Reading a Minibinder's Interface with a Crp/Fnr Regulator

The target, from an Aliivibrio Crp/Fnr family transcriptional regulator: MARVLSQRKKKNLSVNIHPSALPAFEFYQEQSFLFDPNILSPAALSLMNKHQIFQGTHPSETQYFIFSGFTTLNFSLNTFNIKDATVLTYSNLSDSEIKEIAWLSVCRTFLSSLQNKRLEIFRIALNQSAPKEVIHSLFNSSPLTQSLLSEHTHLSISGLKKQNKEIEDISNIQIVDIFESLKGVYDER

The starting binder, 84 residues long: PSEEEFKEFMEELFDILERVAKAYDAGDNAEFDRLYNEMINLVNDFRRDKGLPDRIYRRIMRTLRLLLLMHRIKVMKNRMRRNQ

Modelled complex:
Amino acid sequence: MARVLSQRKKKNLSVNIHPSALPAFEFYQEQSFLFDPNILSPAALSLMNKHQIFQGTHPSETQYFIFSGFTTLNFSLNTFNIKDATVLTYSNLSDSEIKEIAWLSVCRTFLSSLQNKRLEIFRIALNQSAPKEVIHSLFNSSPLTQSLLSEHTHLSISGLKKQNKEIEDISNIQIVDIFESLKGVYDER
Amino acid sequence: PSEEEFKEFMEELFDILERVAKAYDAGDNAEFDRLYNEMINLVNDFRRDKGLPDRIYRRIMRTLRLLLLMHRIKVMKNRMRRNQ
């Protein structure tokens, strides 16, 4: 059962990611480059983050552990203000349930937001990082296959192979090419 | 911005990029992320404070996002090798 955490109880809380959700959070942070938060103005980003709903556990008067709600654009623990958010507290969830909820939240965000762009990077990274039993629970398949994605998206197998070729092309780019590209911006401005 | 201001901005960006390149080559992922965010902040602060033409801003940001994508793919491929 969820309870809303009162403003009085938000004082002096240490806010961290729940240990069972931490791998999903770290995966989200690592892969969040697949989104571009700059399409939104700074004011819109602030408004979005102010009206967030977080879910977590509250094991003591000084500790709150988030397991869901961290998949918003530009989310940061360093700039998160718990007083601005609606904060839900759960006491009856197992670590296994928390793990699954966290990974489901991450997967839902990427699947609904990426559309047909960069799905192959997401698929490969998910298969590497998420527990196989979680992938099976979420998709009825482990690993998450190109065939499954093709059947349930508008992206064909050849489209996924094209994204794989892009991954290989990018893996051959050298750091010196980045320097050259930026020098070109300066020289050609 | 003035030509001198833009030159100083680009020089500072290249200085950070040199440190990013060292972190990238060393596989120091935490340092890469810290320095990458420093570059993003530098570009956005300069745009806010002095202005950048949209074309130039988009070119810089596209290049920096490519660098991040390169880093994430490198990390992903290193994990594949360790999991073999």
């Amino acid at each position: 059962m969820a309870r809303v955490l009162s403003q009085r109880k938000k004082k002096n809380l240490s806010v961290n990611i729940h240990p069972s959700a931490l791998p999903a959070f770290e995966f989200y942070q690592e892969q969040s480059f697949l989104f571009d938060p700059n399409i939104l103005s700074p004011a819109a980003l602030s408004l979005m983050n102010k009206h967030q709903i977080f879910q977590g556990t509250h094991p003591s008067e000084t500790q709150y552990f988030i397991f869901s709600g961290f998949t918003t654009l530009n989310f940061s623990l360093n700039t998160f203000n718990i007083k601005d958010a609606t904060v839900l507290t759960y006491s009856n969830l197992s670590d296994s349930e928390i793990k699954e909820i966290a990974w489901l939240s991450v997967c839902r965000t990427f699947l609904s937001s990426l559309q047909n762009k960069r799905l192959e990077i997401f698929r490969i990274a998910l298969n590497q990082s998420a527990p196989k039993e979680v992938i099976h629970s979420l998709f009825n398949s482990s690993p998450l296959t190109q065939s499954l994605l093709s059947e349930h998206t508008h992206l064909s197998i050849s489209g996924l192979k094209k994204q794989n070729k892009e991954i290989e092309d990018i893996s051959n780019i050298q750091i010196v090419d980045i320097f050259e590209s930026l020098k070109g911006v300066y020289d050609e401005r | 911005p003035s030509e001198e201001e833009f030159k100083e901005f680009m020089e500072e960006l290249f200085d950070i990029l040199e440190r990013v390149a060292k972190a990238y080559d060393a596989g120091d992922n935490a340092e890469f992320d810290r320095l990458y965010n420093e570059m993003i902040n530098l570009v956005n602060d300069f745009r806010r404070d002095k202005g950048l033409p949209d074309r130039i801003y988009r070119r810089i940001m596209r290049t920096l996002r490519l660098l991040l994508l390169m880093h994430r793919i490198k990390v992903m491929k290193n994990r594949m090798r360790r999991n073999q």

Binder helices 1 and 3 meet a largely nonpolar stretch of the target from Ile170 to Tyr186. Helix 3 also reaches target Glu30, Phe33 and Ile124. All structures and binding outcomes here come from computer prediction, with nothing measured.

Each variant changes the binder and is compared with the incumbent, the best design so far. Changes carry forward only when a variant takes its place.

What does Leu67Trp + Leu69Asp + Met70Thr do to the starting design? In helix 3, Leu67 touches target Ile178, Leu69 target Phe33 and Ile170, and Met70 target Ile170, Ile173, Ile175 and Ile178.

Prediction: The variant is a much poorer predicted binder. Trp67 adds target Ile175 and Asp69 pairs with target Arg118, but Thr70 only grazes the isoleucines. A salt bridge probably cannot repay so much lost nonpolar packing.

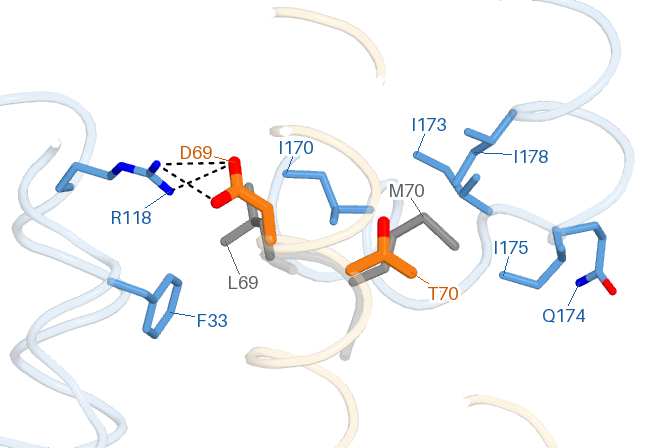
Met70Thr and Leu69Asp near target Phe33, Arg118 and Ile170, with old side chains gray, new ones orange and target residues blue. Throughout, dashed lines are the polar contacts of just the one model drawn; the text follows the consensus of the predictions, so the two can differ.

How about Phe14Ile + Glu18Ile + Tyr57Trp? Phe14, in helix 1, rests on target Phe179, Leu182 and Lys183. Glu18 just brushes target Phe179, and Tyr57 target Asn38.

Prediction: The changes are predicted to be tolerated, without displacing the incumbent. Ile14 keeps only target Phe179, while Ile18 and Trp57 firm up their predecessors' faint contacts. Gains and losses may cancel.

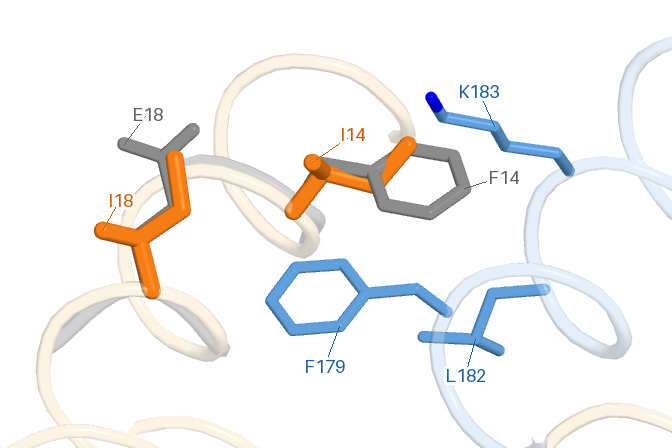
Phe14Ile and Glu18Ile beside target Phe179, Leu182 and Lys183.

What follows from Glu3Lys + Leu69Met + Arg72Met? Glu3 forms a salt bridge with target Arg189. Leu69 and Arg72 both touch target Phe33, and Arg72 hydrogen-bonds to the backbone of target Glu30.

Prediction: This set is predicted to impair binding. Both methionines preserve the packing, but the salt bridge and hydrogen bond disappear, which may explain the decline.

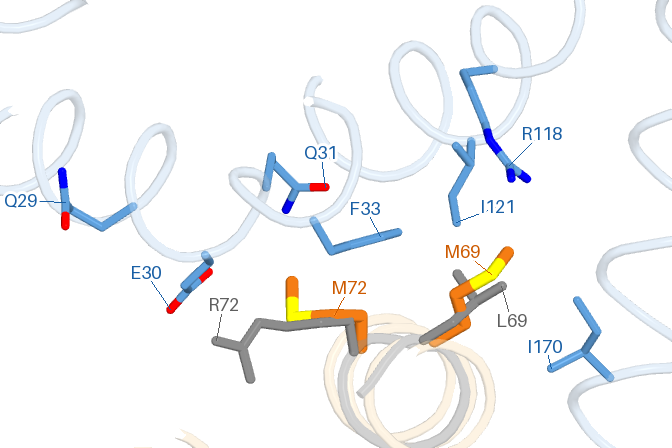
Leu69Met and Arg72Met near target Glu30, Phe33 and Ile170.

How does Phe6Met + Glu18Thr + Tyr57Glu + Leu69Gln fare? Phe6 lies against target Tyr186 and Arg189, and Leu69 against target Phe33 and Ile170. The other two make only glancing contacts.

Prediction: It is computed to be strongly unfavorable, and no reliable complex emerges. Another polar residue at position 69 is one suspect.

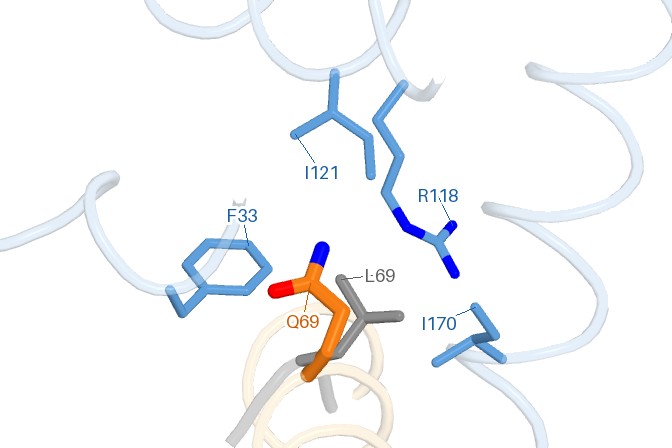
Leu69Gln overlaid on the earlier pose, near target Phe33 and Ile170.

What about Leu13Arg + Leu17Met + Val75Lys + Lys77Arg? Leu13 contacts target Leu182, and Leu17 target Ile178 and Phe179. Val75 skims target Glu30, while Lys77 pairs with target Glu168.

Prediction: Binding is predicted to weaken sharply, leaving the binder's placement uncertain. Arg13 may put a charge where it would be costly to bury.

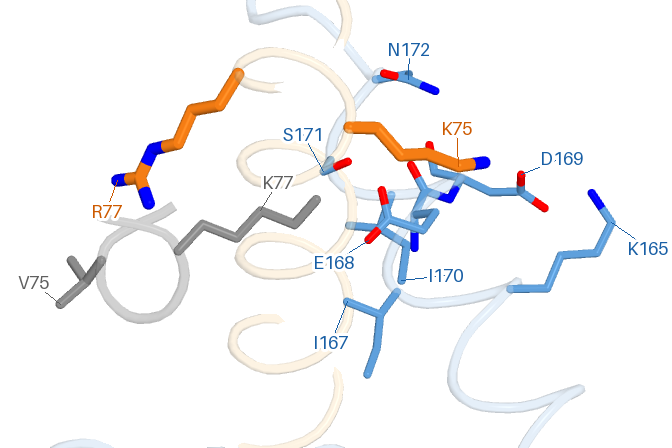
Lys77Arg and Val75Lys overlaid on the earlier pose, with target Glu168 and Ser171.

Where does Glu3Asp + Phe6Trp + Thr63Ile + Arg72Pro lead? Glu3 and Phe6 meet target Arg189. Thr63 touches target Ile178 and Leu182 and hydrogen-bonds to target Ser181, while Arg72 bonds to target Glu30.

Prediction: The result is a poorer predicted binder. Asp3 and Trp6 keep the old contacts, but Ile63 and Pro72 give up those hydrogen bonds. Binder Arg65 also loses its salt bridge to target Asp36, so lost polar pairing is a plausible cause.

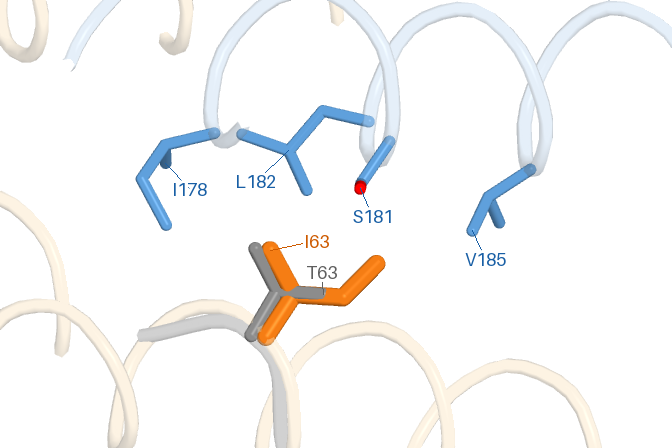
Thr63Ile by target Ile178, Ser181 and Leu182, with the old binder overlaid on the new pose.

What comes of Glu3Asn + Met10Phe + Arg59Leu? Glu3 and Arg59 form salt bridges with target Arg189 and Glu188, respectively, and Met10 touches target Tyr186.

Prediction: The variant is computed to be about neutral, and the incumbent stays. Phe10 retains target Tyr186 and Leu59 rests on target Val185. Both salt bridges vanish, suggesting that neither is essential.

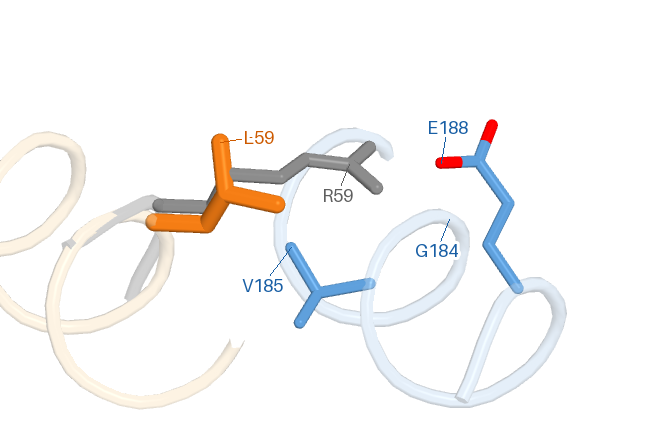
Arg59Leu beside target Val185 and Glu188.

What happens with Phe14Tyr + Ala21Thr + Arg55Trp + Ile73Met? Phe14 and Ala21 share target Phe179, Arg55 grazes target Glu188, and Ile73 sits against target Ile167, Ile170 and Ser171.

Prediction: The combination is predicted to be very damaging. Trp55 and Met73 gain contacts, yet Tyr14 and Thr21 both leave target Phe179. That ring may be poorly served by hydroxyl-bearing neighbors.

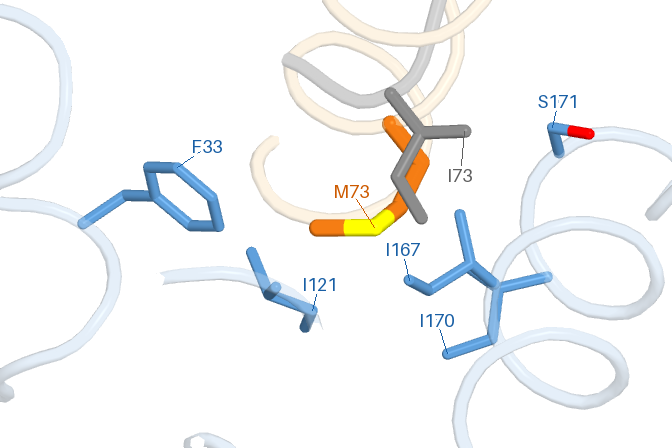
Ile73Met among target Phe33, Ile121, Ile167 and Ile170.

And Met10Phe + Leu66Phe + Ile73Val? Met10 meets target Tyr186, Leu66 target Ile173 and Ile178, and Ile73 target Ile167, Ile170 and Ser171.

Prediction: These changes are predicted to improve binding, and the variant becomes the incumbent. Phe10 keeps target Tyr186, Phe66 target Ile173, and Val73 target Ile170 and Ser171. Binder Met76 gains target Ile121 and Ile167. The smaller valine may let helix 3 settle better, though no change is tested alone.

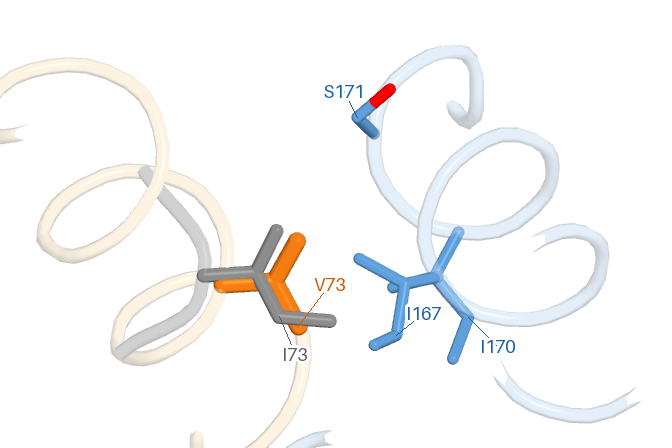
Ile73Val beside target Ile167, Ile170 and Ser171.

How does the incumbent respond to Leu17Phe + Tyr24Leu + Arg72Ser? Leu17 lies on target Ile178 and Phe179, Tyr24 on target Ile175, and Arg72 on target Glu30 and Phe33.

Prediction: The variant is computed to be highly unfavorable, with no dependable binding geometry. Phe17 may fit poorly where leucine sat, but the cause is unresolved.

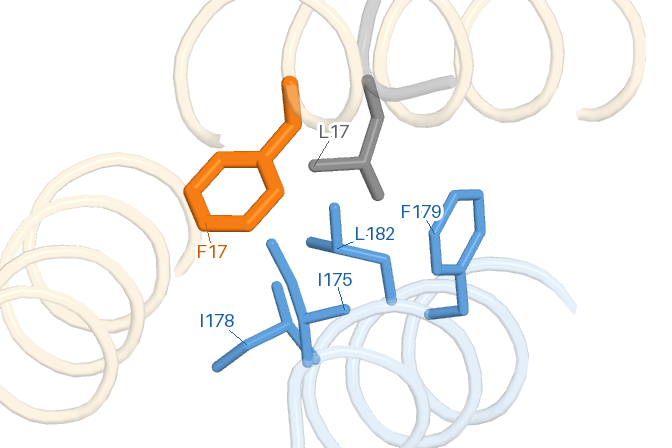
Leu17Phe overlaid on the earlier pose, near target Ile178 and Phe179.

What does Phe14Ala + Leu17Tyr + Met76Trp bring? Phe14 and Leu17 flank target Phe179. Met76 touches target Ile121, Ile124 and Ile167.

Prediction: It is a far poorer predicted binder, and cannot be placed with confidence. Alanine probably leaves a gap, while the new rings may crowd their surroundings.

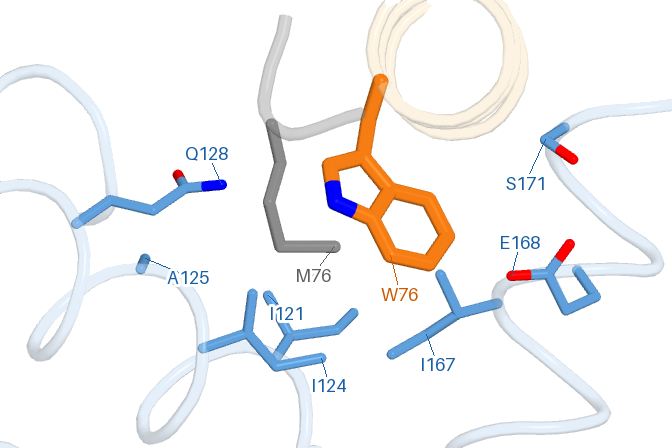
Met76Trp overlaid on the earlier pose, near target Ile121, Ile124 and Ile167.

What of Asp33His + Leu68Gly + Arg72Pro + Met76Ile? Asp33, in helix 2, has no stable partner on the target. Leu68 and Arg72 touch target Phe33, and Met76 lies among target Ile121, Ile124 and Ile167.

Prediction: The set is predicted to be advantageous and becomes the incumbent. His33 hydrogen-bonds to the backbone of target Gln29 and joins binder Phe32 and Tyr36 against target Phe33. Pro72 meets target Gln31, Phe33 and Leu34, and Ile76 target Ile121 and Ala125. Removing the side chain at position 68 may make room for helix 2 to engage. Pro72 also appeared in a poorer variant, so its value may depend on context.

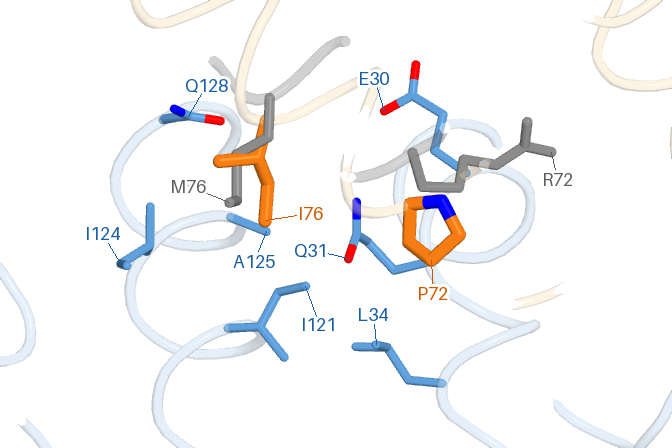
Met76Ile and Arg72Pro with target Gln31, Leu34, Ile121 and Ala125.

What is the effect of Tyr36Thr + Ile40Thr + Ile60Leu + Leu66's replacement changed again, Phe66Ile? Tyr36 touches target Phe33 and, like Ile40, target Asn38. Ile60 contacts target Leu182 and Val185, and Phe66 target Ile173.

Prediction: Binding is predicted to weaken greatly. Neither threonine holds a contact, Leu60 loses target Leu182, and Ile66 only skims the surface. Binder Phe32 and His33 lose interactions too, suggesting that helix 2 comes loose.

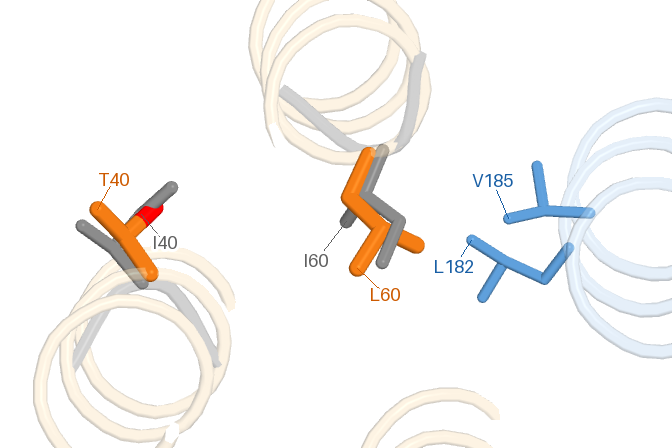
Ile60Leu and Ile40Thr, with target Leu182 and Val185 and the old binder overlaid on the new pose.

How does Phe14Trp + Tyr36Ser + Ile40Pro turn out? Phe14 spans target Phe179, Leu182 and Lys183, while Tyr36 and Ile40 meet target Asn38.

Prediction: It is predicted to impair binding severely. Trp14 misses target Leu182, and Ser36 and Pro40 make no lasting contact. Helix 2 again seems to disengage, and proline may also distort it.

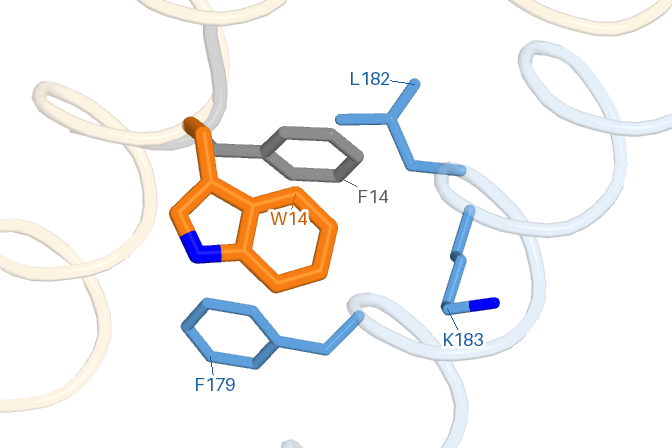
Phe14Trp by target Phe179, Leu182 and Lys183, with the old binder overlaid on the new pose.

What about Phe10Trp + Leu17Val + Phe32Trp + His33Tyr? Phe10 covers target Val185 and Tyr186, and Leu17 target Ile178 and Phe179. Phe32 and His33 meet target Phe33, with His33 also bonded to target Gln29.

Prediction: The changes are computed to be very unfavorable. The larger rings keep their packing, but Tyr33 lacks the hydrogen bond and Val17 loses target Ile178. Binder Leu13 and Ile60 also leave target Leu182, so the fit probably loosens.

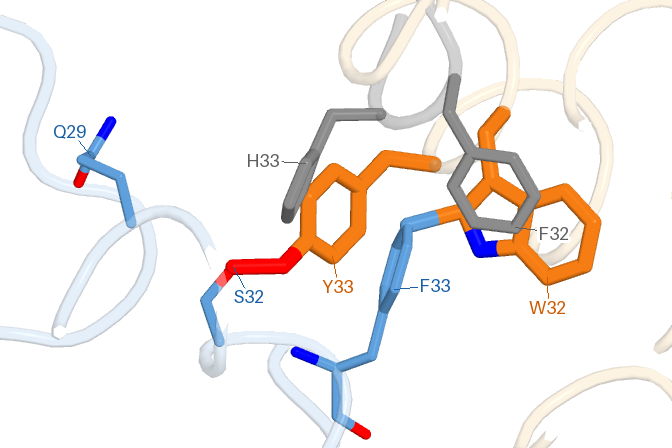
His33Tyr and Phe32Trp near target Gln29, Ser32 and Phe33.

What results from Leu17Phe + Ile60Lys + Val73Thr + Arg79Val? Leu17 touches target Ile178 and Phe179, Ile60 target Leu182 and Val185, and Val73 target Ile170 and Ser171. Arg79 pairs with target Glu30 and Ser129.

Prediction: The variant is predicted to be highly damaging, with no trustworthy arrangement of the chains. Polar groups replacing nonpolar ones, and the reverse at position 79, could all contribute.

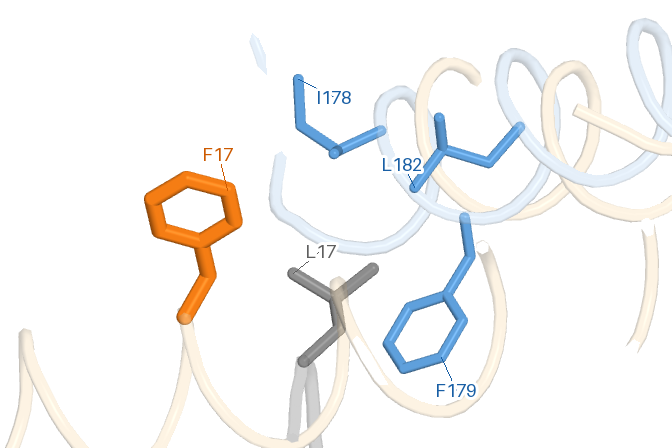
Leu17Phe overlaid on the earlier pose, beside target Ile178, Phe179 and Leu182.

How does Phe32Met + Asn41Tyr + Ile60Gln + Gly68Trp compare? Phe32 rests on target Phe33, which Gly68 grazes. Asn41 has no regular target contact, and Ile60 meets target Leu182 and Val185.

Prediction: This is a much poorer predicted binder whose position remains unsettled. Trp68 may fill space that target Phe33 needs, and Gln60 likely suits its nonpolar neighbors badly.

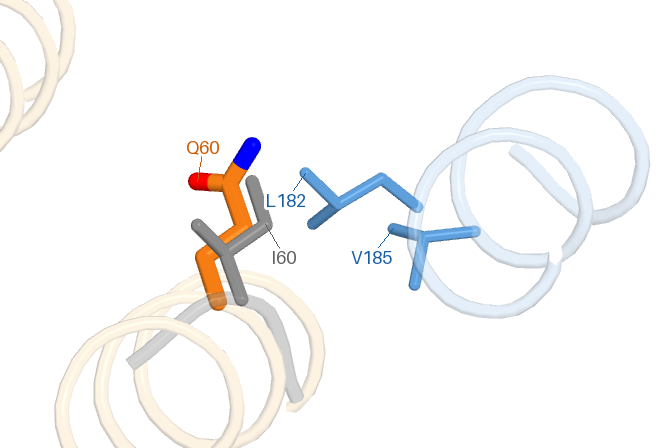
Ile60Gln overlaid on the earlier pose, near target Leu182 and Val185.

The best design carries Met10Phe + Asp33His + Leu66Phe + Leu68Gly + Arg72Pro + Ile73Val + Met76Ile. It is a far better predicted binder than the start, with a confidently modelled interface.

Its sequence: PSEEEFKEFFEELFDILERVAKAYDAGDNAEFHRLYNEMINLVNDFRRDKGLPDRIYRRIMRTLRFLGLMHPVKVIKNRMRRNQ

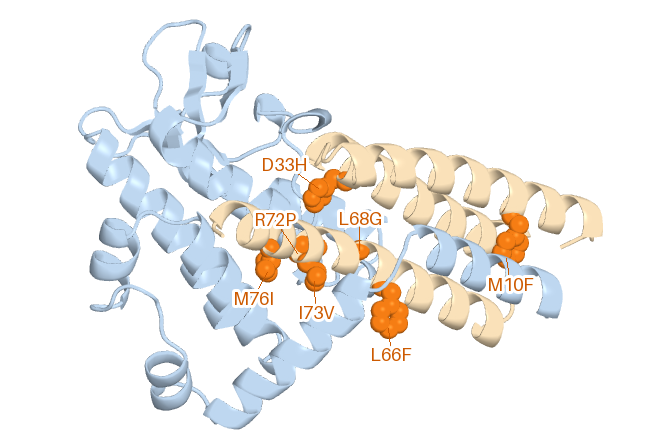
The final complex, with the target pale blue, the binder pale orange and side chains that differ from the start as orange spheres.

Because changes always come in groups, advice on single positions is inference. The predictions favor nonpolar side chains at binder positions 10, 13, 14, 17, 60, 66, 69 and 70, covering the target from Ile170 to Tyr186. Shape appears to matter, since every variant replacing Leu17 or Ile60 does much worse, even with another nonpolar residue.

Around target Phe33, they favor the rings of binder Phe32, His33 and Tyr36, together with Gly68 and Pro72, and with Ile40 against target Asn38. Compact, branched Val73 and Ile76 complete the packing. The best design also keeps polar links from binder Thr63, Arg65, Lys77 and Arg79 to target Ser181, Asp36, Glu168 and Glu30, respectively, whereas the salt bridges at binder positions 3 and 59 look dispensable.

The predictions argue against charged or polar residues at binder positions 13, 60, 69 and 70, against shrinking Tyr36 and Ile40, and against adding bulk merely to gain contacts.